User: The site I want to understand poses an awkward chemical problem: greasy and aromatic side chains sit among many acidic ones, with a lysine at one edge. A binder has to bury the first kind without stranding the second. The target is the tRNA threonylcarbamoyladenosine biosynthesis protein TsaE from Gammaproteobacteria, an ATPase that helps modify tRNA, and the binder is a 71-residue helical minibinder.
Target sequence: MASEGAQGHHFYLANAEDTQGFGRAMAAAANDGGEQPLVIFLQGDLGAGKTTLSQGFIRAAGHTGAVKSPTYTLVEPYENLATPVYHFDLYRLADPEELEFLGFRDYLEKRCILLIEWPKKGEGFLPPADITINVRVAKREQNQVTSVGRQASIVPASPRGDQLLQTLLGLWQNQNKA
Starting binder: GPTFLQRMSRAEQHENMKRVFPLMLHAHDLIADERYAALARAIEANRGLFDAGMFREFVAYFERVRRRHQQ

Structure prediction before any mutation:
Amino acid sequence: MASEGAQGHHFYLANAEDTQGFGRAMAAAANDGGEQPLVIFLQGDLGAGKTTLSQGFIRAAGHTGAVKSPTYTLVEPYENLATPVYHFDLYRLADPEELEFLGFRDYLEKRCILLIEWPKKGEGFLPPADITINVRVAKREQNQVTSVGRQASIVPASPRGDQLLQTLLGLWQNQNKA
Amino acid sequence: GPTFLQRMSRAEQHENMKRVFPLMLHAHDLIADERYAALARAIEANRGLFDAGMFREFVAYFERVRRRHQQ
Repeated sequence: MASEGAQGHHFYLANAEDTQGFGRAMAAAANDGGEQPLVIFLQGDLGAGKTTLSQGFIRAAGHTGAVKSPTYTLVEPYENLATPVYHFDLYRLADPEELEFLGFRDYLEKRCILLIEWPKKGEGFLPPADITINVRVAKREQNQVTSVGRQASIVPASPRGDQLLQTLLGLWQNQNKA
Repeated sequence: GPTFLQRMSRAEQHENMKRVFPLMLHAHDLIADERYAALARAIEANRGLFDAGMFREFVAYFERVRRRHQQ
């Protein structure tokens, strides 16, 4: 009998280039013509690959310069794009209510993509995600050889997130046909 | 309501956040080191980042953080 668990999907990322490629596919899928903020949560431990994924995303969204880490700045904006991207890292946020002092709510009023690392740090003060990506270290065994990569587990949480996942599945399959 | 931030352009909002967030990080460090006179000076020196109502809430917030640390 089908023991089909959560409505998510899993992607194996063998190396940093795969992780950046996944970010590129996410950015392409996020280009969906929507007029409301698209909310993407990135979850995972330190070193799991969230920042590498974000770099791929931001470059594919059209950014041509350095991709700065927002860990100490809270946000890095990328506004000279077809759809502005705001990359948040909440790792150093001490308390979710601190978002009130930082003007976070104003980001929710415009067409944009909110790419949010460490979203649990802002719990109770963030909008609901359209899609959540969990990245973790993963092992794969082939022909008695164990390799270490990453697994991205994708959980949609809105109709817009559902459509994004479907588009992503198609784009990722095409990128890996070679 | 927080009309102060609503009157800012998006670029001004980013610049304000880039100033407030480090202040909050610094305030936590000062509390951890029990440097309360320095904490009060740092908060007051940065009053201009907030309207009056927001500033009162900011001060009240760090008083709560300070009390939790002392317990």
How does the starting design meet the site?

Reply: Mostly with two helices. On helix 1, the binder's M17, V20, F21 and M24 cover greasy target residues such as L74, L93 and L102, while Q13 H-bonds to the target's D106 and H28 to its E98. On helix 3, the binder's M54, E57, F58 and Y61 gather around the target's F101, and R64 forms a salt bridge with E97. The structures and the binding effects discussed here are all computed; none has been measured.

User: Take helix 3 first. What does Y61I do to the starting design?

Reply: It is predicted to be strongly damaging, so Y61 stays. The tyrosine packs against the target's D95, E97, E98 and F101 and H-bonds to E98. The isoleucine keeps only the packing on F101. A likely reason is that isoleucine is greasy but has no polar group to offer the acidic residues.

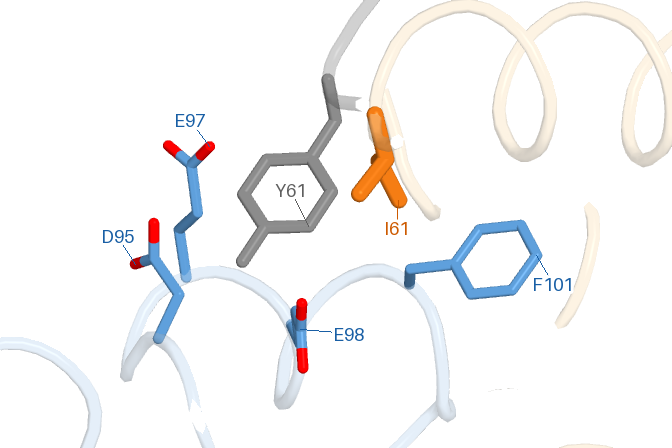
Close-up of Y61I, with the old side chain in gray, the new one in orange and the target's D95, E97, E98 and F101 in blue. Dashes in these pictures mark polar contacts in a single prediction; the text goes by what most predictions agree on, which may be fewer bonds.

User: Still on the starting design, what about two tyrosines on helix 1, R10Y+H28Y?

Reply: Predicted affinity falls sharply, and neither mutation is kept. R10 packs on the target's Y86 and Y107 and H-bonds to the backbone of D106; Y10 touches E79 and K110 instead. Y28 keeps the H-bond to E98 that H28 makes, and packs on E98 as well. Position 10 therefore loses more of its contacts, perhaps because tyrosine lacks arginine's charge, but the pair can't be separated.

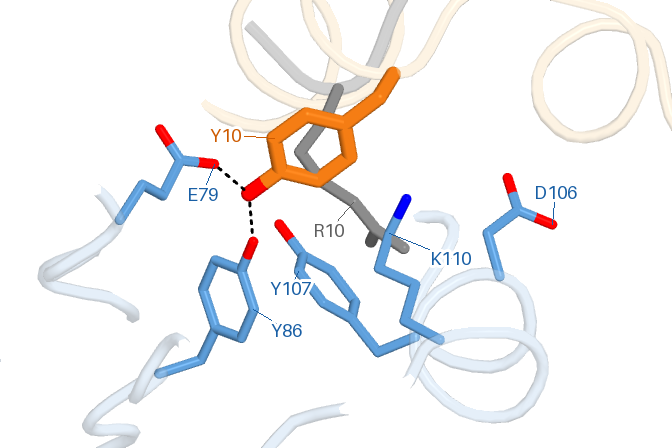
Close-up of R10Y, with the target's E79, Y86, D106, Y107 and K110.

User: Next is F21Y+M24N, also on helix 1 of the starting design. Does added polarity help there?

Reply: No, this pair is predicted to be severely damaging, and the starting design remains the running best. F21 lies against the target's Y72, T73, L74, R92, L93 and L102, and M24 against E98, F101 and L102. With both changed, the model no longer settles on a placement for the binder, so there are no new contacts to read. Both mutations add polarity to a largely greasy contact, which may be the trouble, though either could be responsible.

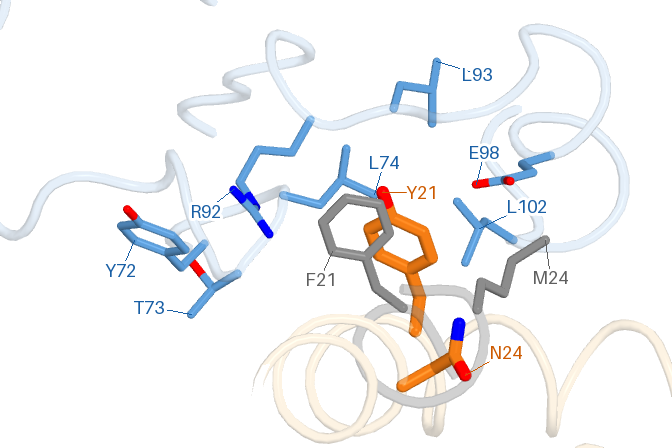
Close-up of F21Y+M24N, with the target's Y72, T73, L74, R92, L93, E98 and L102.

User: Now two arginines nearer the start of the same helix: Q13R+M17R. How do they fare?

Reply: Together they are predicted to be advantageous, and both are carried forward. Q13 had an H-bond to the target's D106, and R13 has a salt bridge with it. M17 packed on L74, V75, L102 and Y107. R17 gives up the packing on L74 and V75, but gains a salt bridge with D106 and H-bonds to Y107 and the backbone of L102. Positive charge facing an aspartate is a plausible reason, but this round doesn't show which arginine matters.

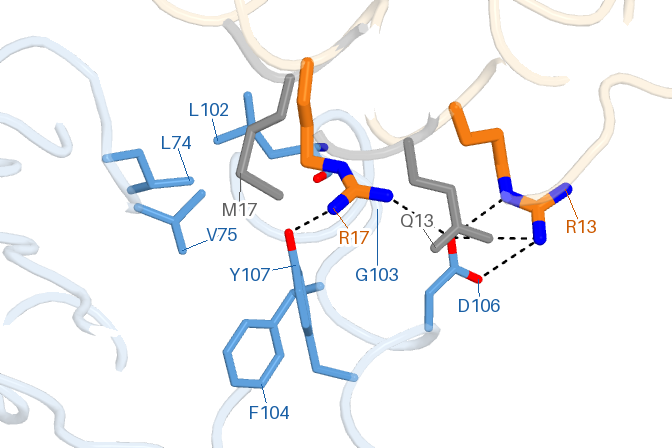
Close-up of Q13R+M17R, with the target's L74, V75, L102, G103, F104, D106 and Y107.

User: With those two arginines in place, what does a third, N16R, do?

Reply: Predicted affinity rises again, and R16 joins the running best. N16 has no steady contact with the target, whereas R16 H-bonds to the backbone of F101. Since this is a single mutation, the gain belongs to it, and the likely reason is that the longer side chain reaches a polar group the asparagine doesn't.

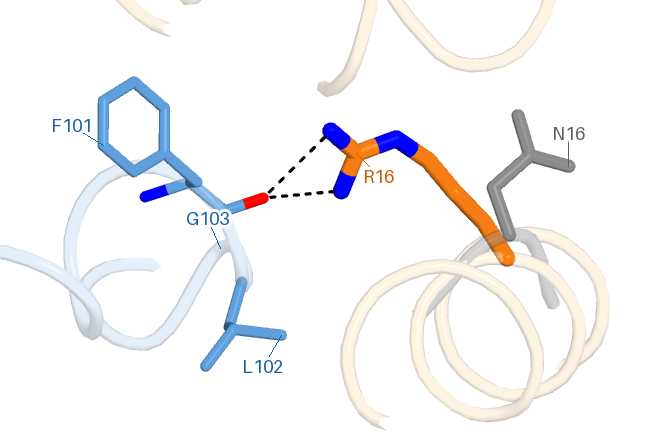
Close-up of N16R, with the target's F101, L102 and G103.

User: F101 is aromatic, so what about adding aromatics near it, with R16F+E57Y?

Reply: The pair is predicted to be highly damaging, and the running best keeps R16 and E57. R16 holds the backbone of the target's F101, and E57 packs on its side chain. No dependable placement emerges for the variant, so the contacts can't say which mutation does the harm. One loss is certain from the chemistry: phenylalanine's side chain can't make the H-bond that R16 makes.

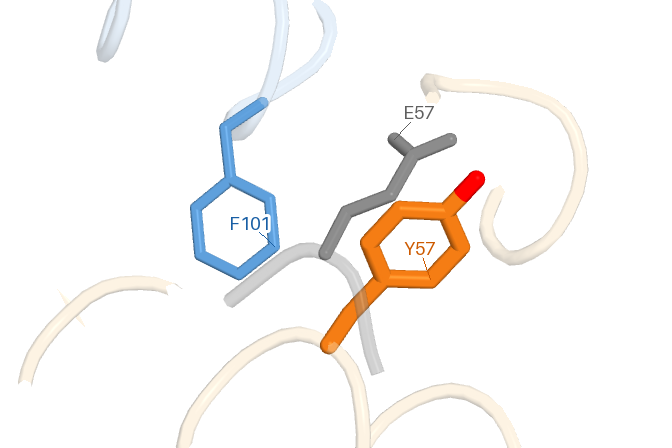
Close-up of E57Y, with the target's F101.

User: The target has E98 close to M24. Would M24R make use of that?

Reply: It is not predicted to: affinity drops steeply, and M24 stays. The methionine packs on the target's E98, F101 and L102, and with arginine there the model finds no reliable pose. Nothing else changes in this round, so the fault lies with the arginine. Probably the cost of putting a charge among greasy neighbors outweighs any attraction to E98.

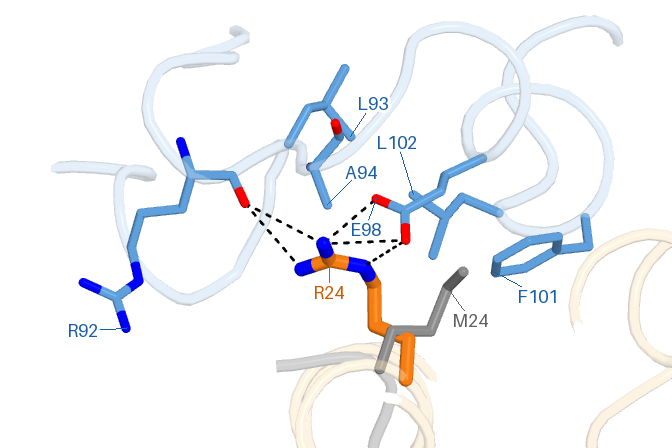
Close-up of M24R, with the target's R92, L93, A94, E98, F101 and L102.

User: And the opposite charge, alongside a change two residues earlier: P22V+M24E?

Reply: Also strongly damaging, by prediction, so neither is adopted. P22 makes only slight contact with the target's Y72, while M24 is well packed. Again the variant has no trustworthy placement. Glutamate would bring a negative charge close to E98, but arginine fails here too, so charge of either sign looks unwelcome at position 24. What P22V contributes is unknown.

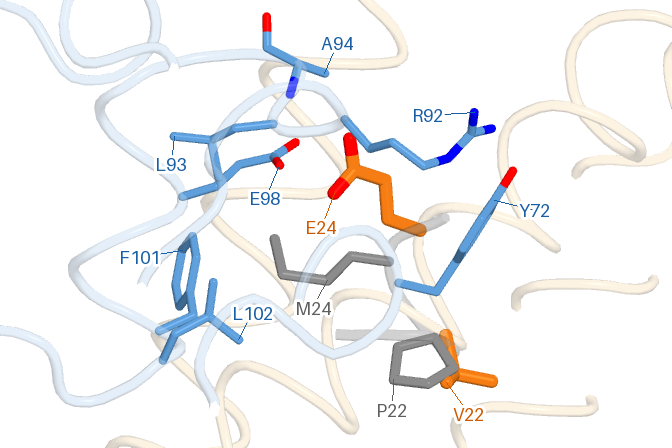
Close-up of P22V+M24E, laid onto the earlier design's pose, with the target's Y72, R92, L93, A94, E98, F101 and L102.

User: On the same running best, what about R13D+V20L, one charge reversal and one slightly larger greasy residue?

Reply: Predicted affinity falls a long way, and R13 and V20 are retained. R13 has its salt bridge with the target's D106, and V20 packs on L102. The variant gives no confident contacts to compare. Aspartate facing aspartate should repel, which makes R13D a natural suspect, but V20L isn't tested alone and can't be cleared.

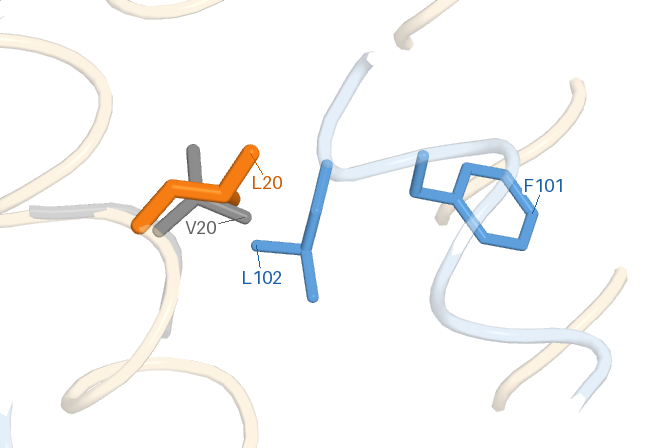
Close-up of V20L, with the target's F101 and L102.

User: Then a trimming pair, R10A+R17K. Is it any gentler?

Reply: Gentler, but still predicted to be damaging, so both arginines stay. A10 scarcely reaches the target's E79 and K110, where R10 packed on K110. K17 keeps the H-bond to Y107 and the packing on L102 and Y107, but loses the salt bridge with D106 and the H-bond to the backbone of L102. Lost reach at position 10 and lost polar contacts at 17 are both possible reasons.

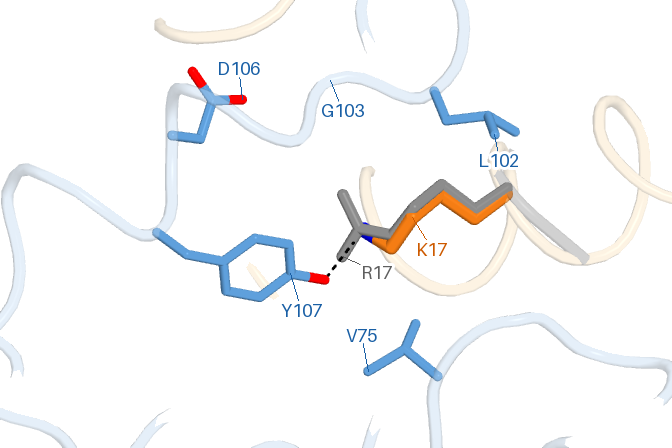
Close-up of R17K, with the target's V75, L102, G103, D106 and Y107.

User: Does position 17 need its arginine at all? Try R17M alone.

Reply: Apparently not: the mutation is predicted to be tolerated, with affinity about level. As it brings no gain, the running best keeps R17. M17 gives up the polar contacts with D106, Y107 and the backbone of L102, and packs on the target's L74, V75, L102 and Y107 instead. Greasy packing seems to make up for the lost polar contacts. That weakens the case for blaming the previous round's drop on those contacts alone.

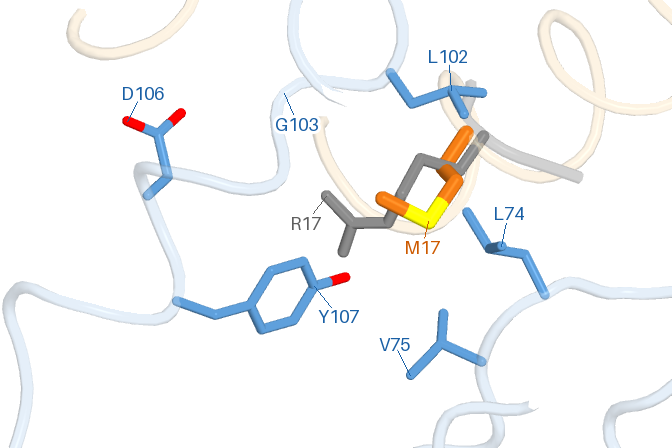
Close-up of R17M, with the target's L74, V75, L102, G103, D106 and Y107.

User: What if M24R comes back with a partner, as M24R+H28V?

Reply: The pair is predicted to be profoundly damaging, and the running best is unchanged. M24R alone already had that effect, so H28V clearly doesn't rescue it. H28 packs on the target's A94 and H-bonds to E98, and valine's side chain could not make that H-bond. With no firm pose, its separate effect can't be judged.

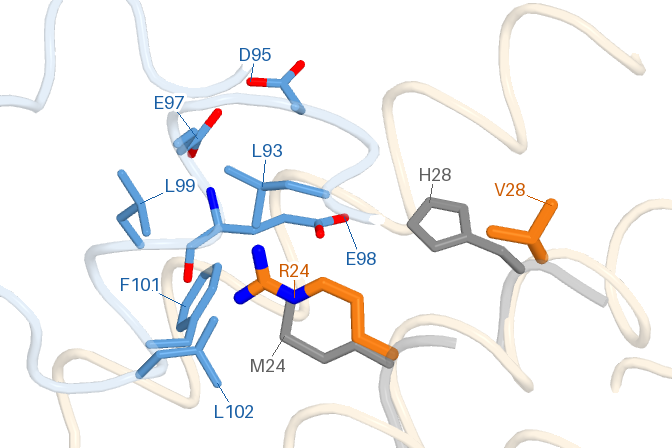
Close-up of M24R+H28V, laid onto the earlier design's pose, with the target's L93, D95, E97, E98, L99, F101 and L102.

User: How about R16N+E57D, which puts the original asparagine back and shortens a glutamate?

Reply: Predicted affinity falls, though not drastically, so R16 and E57 remain. N16 again has no steady contact, losing the H-bond to the backbone of the target's F101, while D57 still packs on F101. The result agrees with the gain from N16R, so the lost H-bond is the likelier reason, but E57D may add to it.

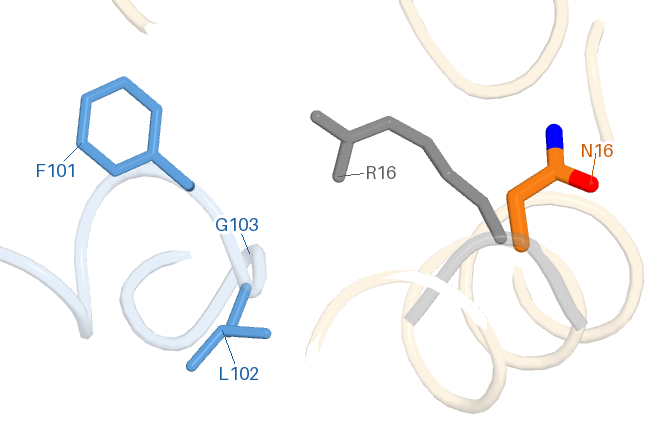
Close-up of R16N, with the target's F101, L102 and G103.

User: Position 17 accepted methionine. Does it accept tyrosine, in R17Y+F58R?

Reply: This combination is predicted to be very damaging and isn't carried forward. F58, on helix 3, packs on the target's F101, and arginine would replace that aromatic contact with a charge. That is a reasonable suspicion, not a finding: the model gives no confident pose, and Y17 may be at fault as well.

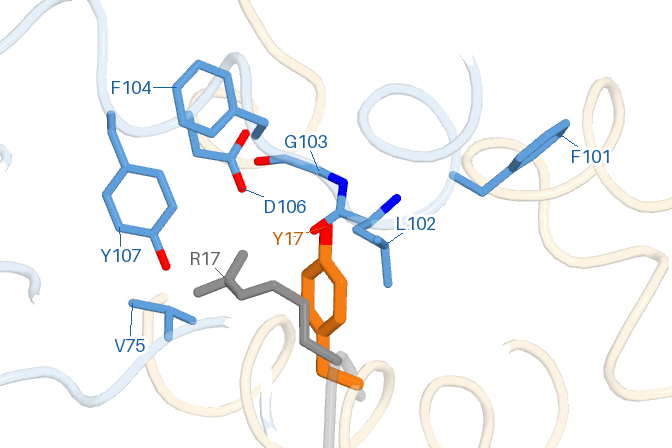
Close-up of R17Y, laid onto the earlier design's pose, with the target's V75, F101, L102, G103, F104, D106 and Y107.

User: And if R13 alone goes back to glutamine, as R13Q?

Reply: That is predicted to be neutral, with no real shift in affinity, and R13 is kept. Q13 swaps the salt bridge with the target's D106 for an H-bond. A polar, uncharged partner seems to be enough here. So R13 and R17 can each be reverted singly at little predicted cost, perhaps because each covers for the other.

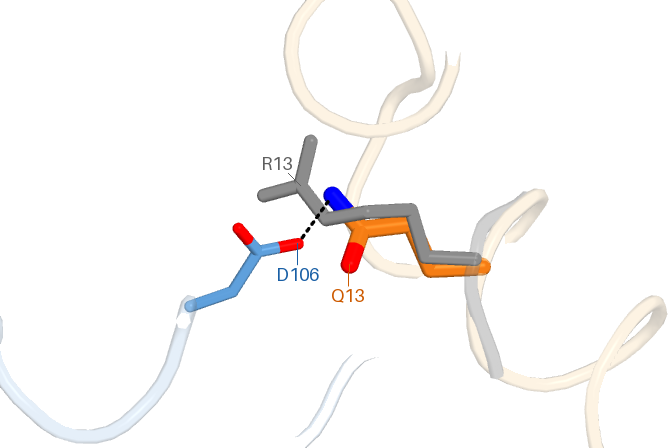
Close-up of R13Q, with the target's D106.

User: Now two greasy replacements, R13L+M24I. What happens?

Reply: Predicted affinity rises, and both enter the running best. L13 still packs on the target's D106, without the salt bridge. I24 packs on E98 and L102 but no longer on F101. Meanwhile R17 shifts, now H-bonding to the backbone of T73 and packing on L74, and R10 H-bonds to Y86. I24 keeps position 24 greasy, which fits the earlier rounds, but the contacts don't show which mutation brings the gain.

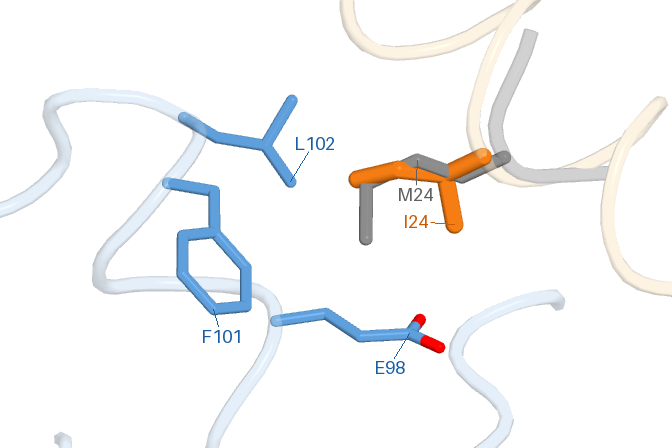
Close-up of M24I, with the target's E98, F101 and L102.

User: Which design is the overall best, then?

Reply: This last one, which carries Q13L, N16R, M17R and M24I relative to the start, and is predicted to bind far better than it.
Final binder: GPTFLQRMSRAELHERRKRVFPLILHAHDLIADERYAALARAIEANRGLFDAGMFREFVAYFERVRRRHQQ

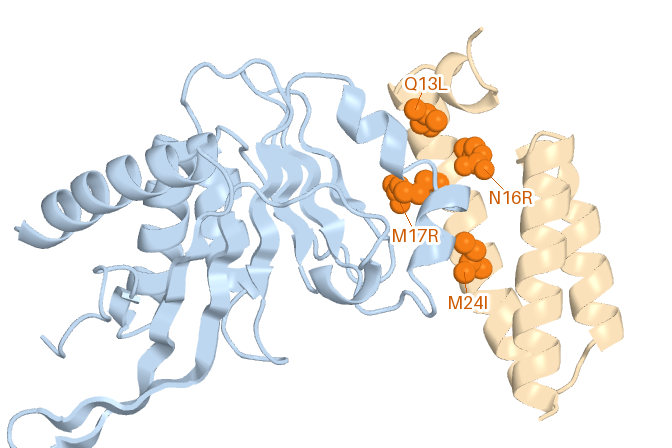
The whole final complex, with the target in pale blue, the binder in pale orange and the side chains that differ from the start as orange spheres.

User: So what does this target want from a binder?

Reply: The predictions favor a greasy helix 1 face with polar groups at chosen points. Position 24 should be greasy: methionine and isoleucine both appear in good designs, arginine alone is sharply damaging, and glutamate and asparagine fail in pairs. Position 16 favors an arginine that can reach the backbone of the target's F101. On helix 3, position 61 favors tyrosine, which can pack on F101 and H-bond to E98; isoleucine can't do both.

Positions 13 and 17 are more forgiving. Arginine and glutamine are about equal at 13, and leucine belongs to the best design, but aspartate, facing the target's D106, is best avoided, although it was tried only alongside V20L. At 17, arginine and methionine are about equal, while lysine and tyrosine appear only in pairs that lose.

The evidence is thinner for R10, V20, F21, H28 and F58, which were changed only in company. Keeping them is the cautious choice, especially F21 against the greasy patch and F58 against F101. Above all, avoid placing a charge at position 24, and don't assume that an acidic neighbor on the target will pay for it.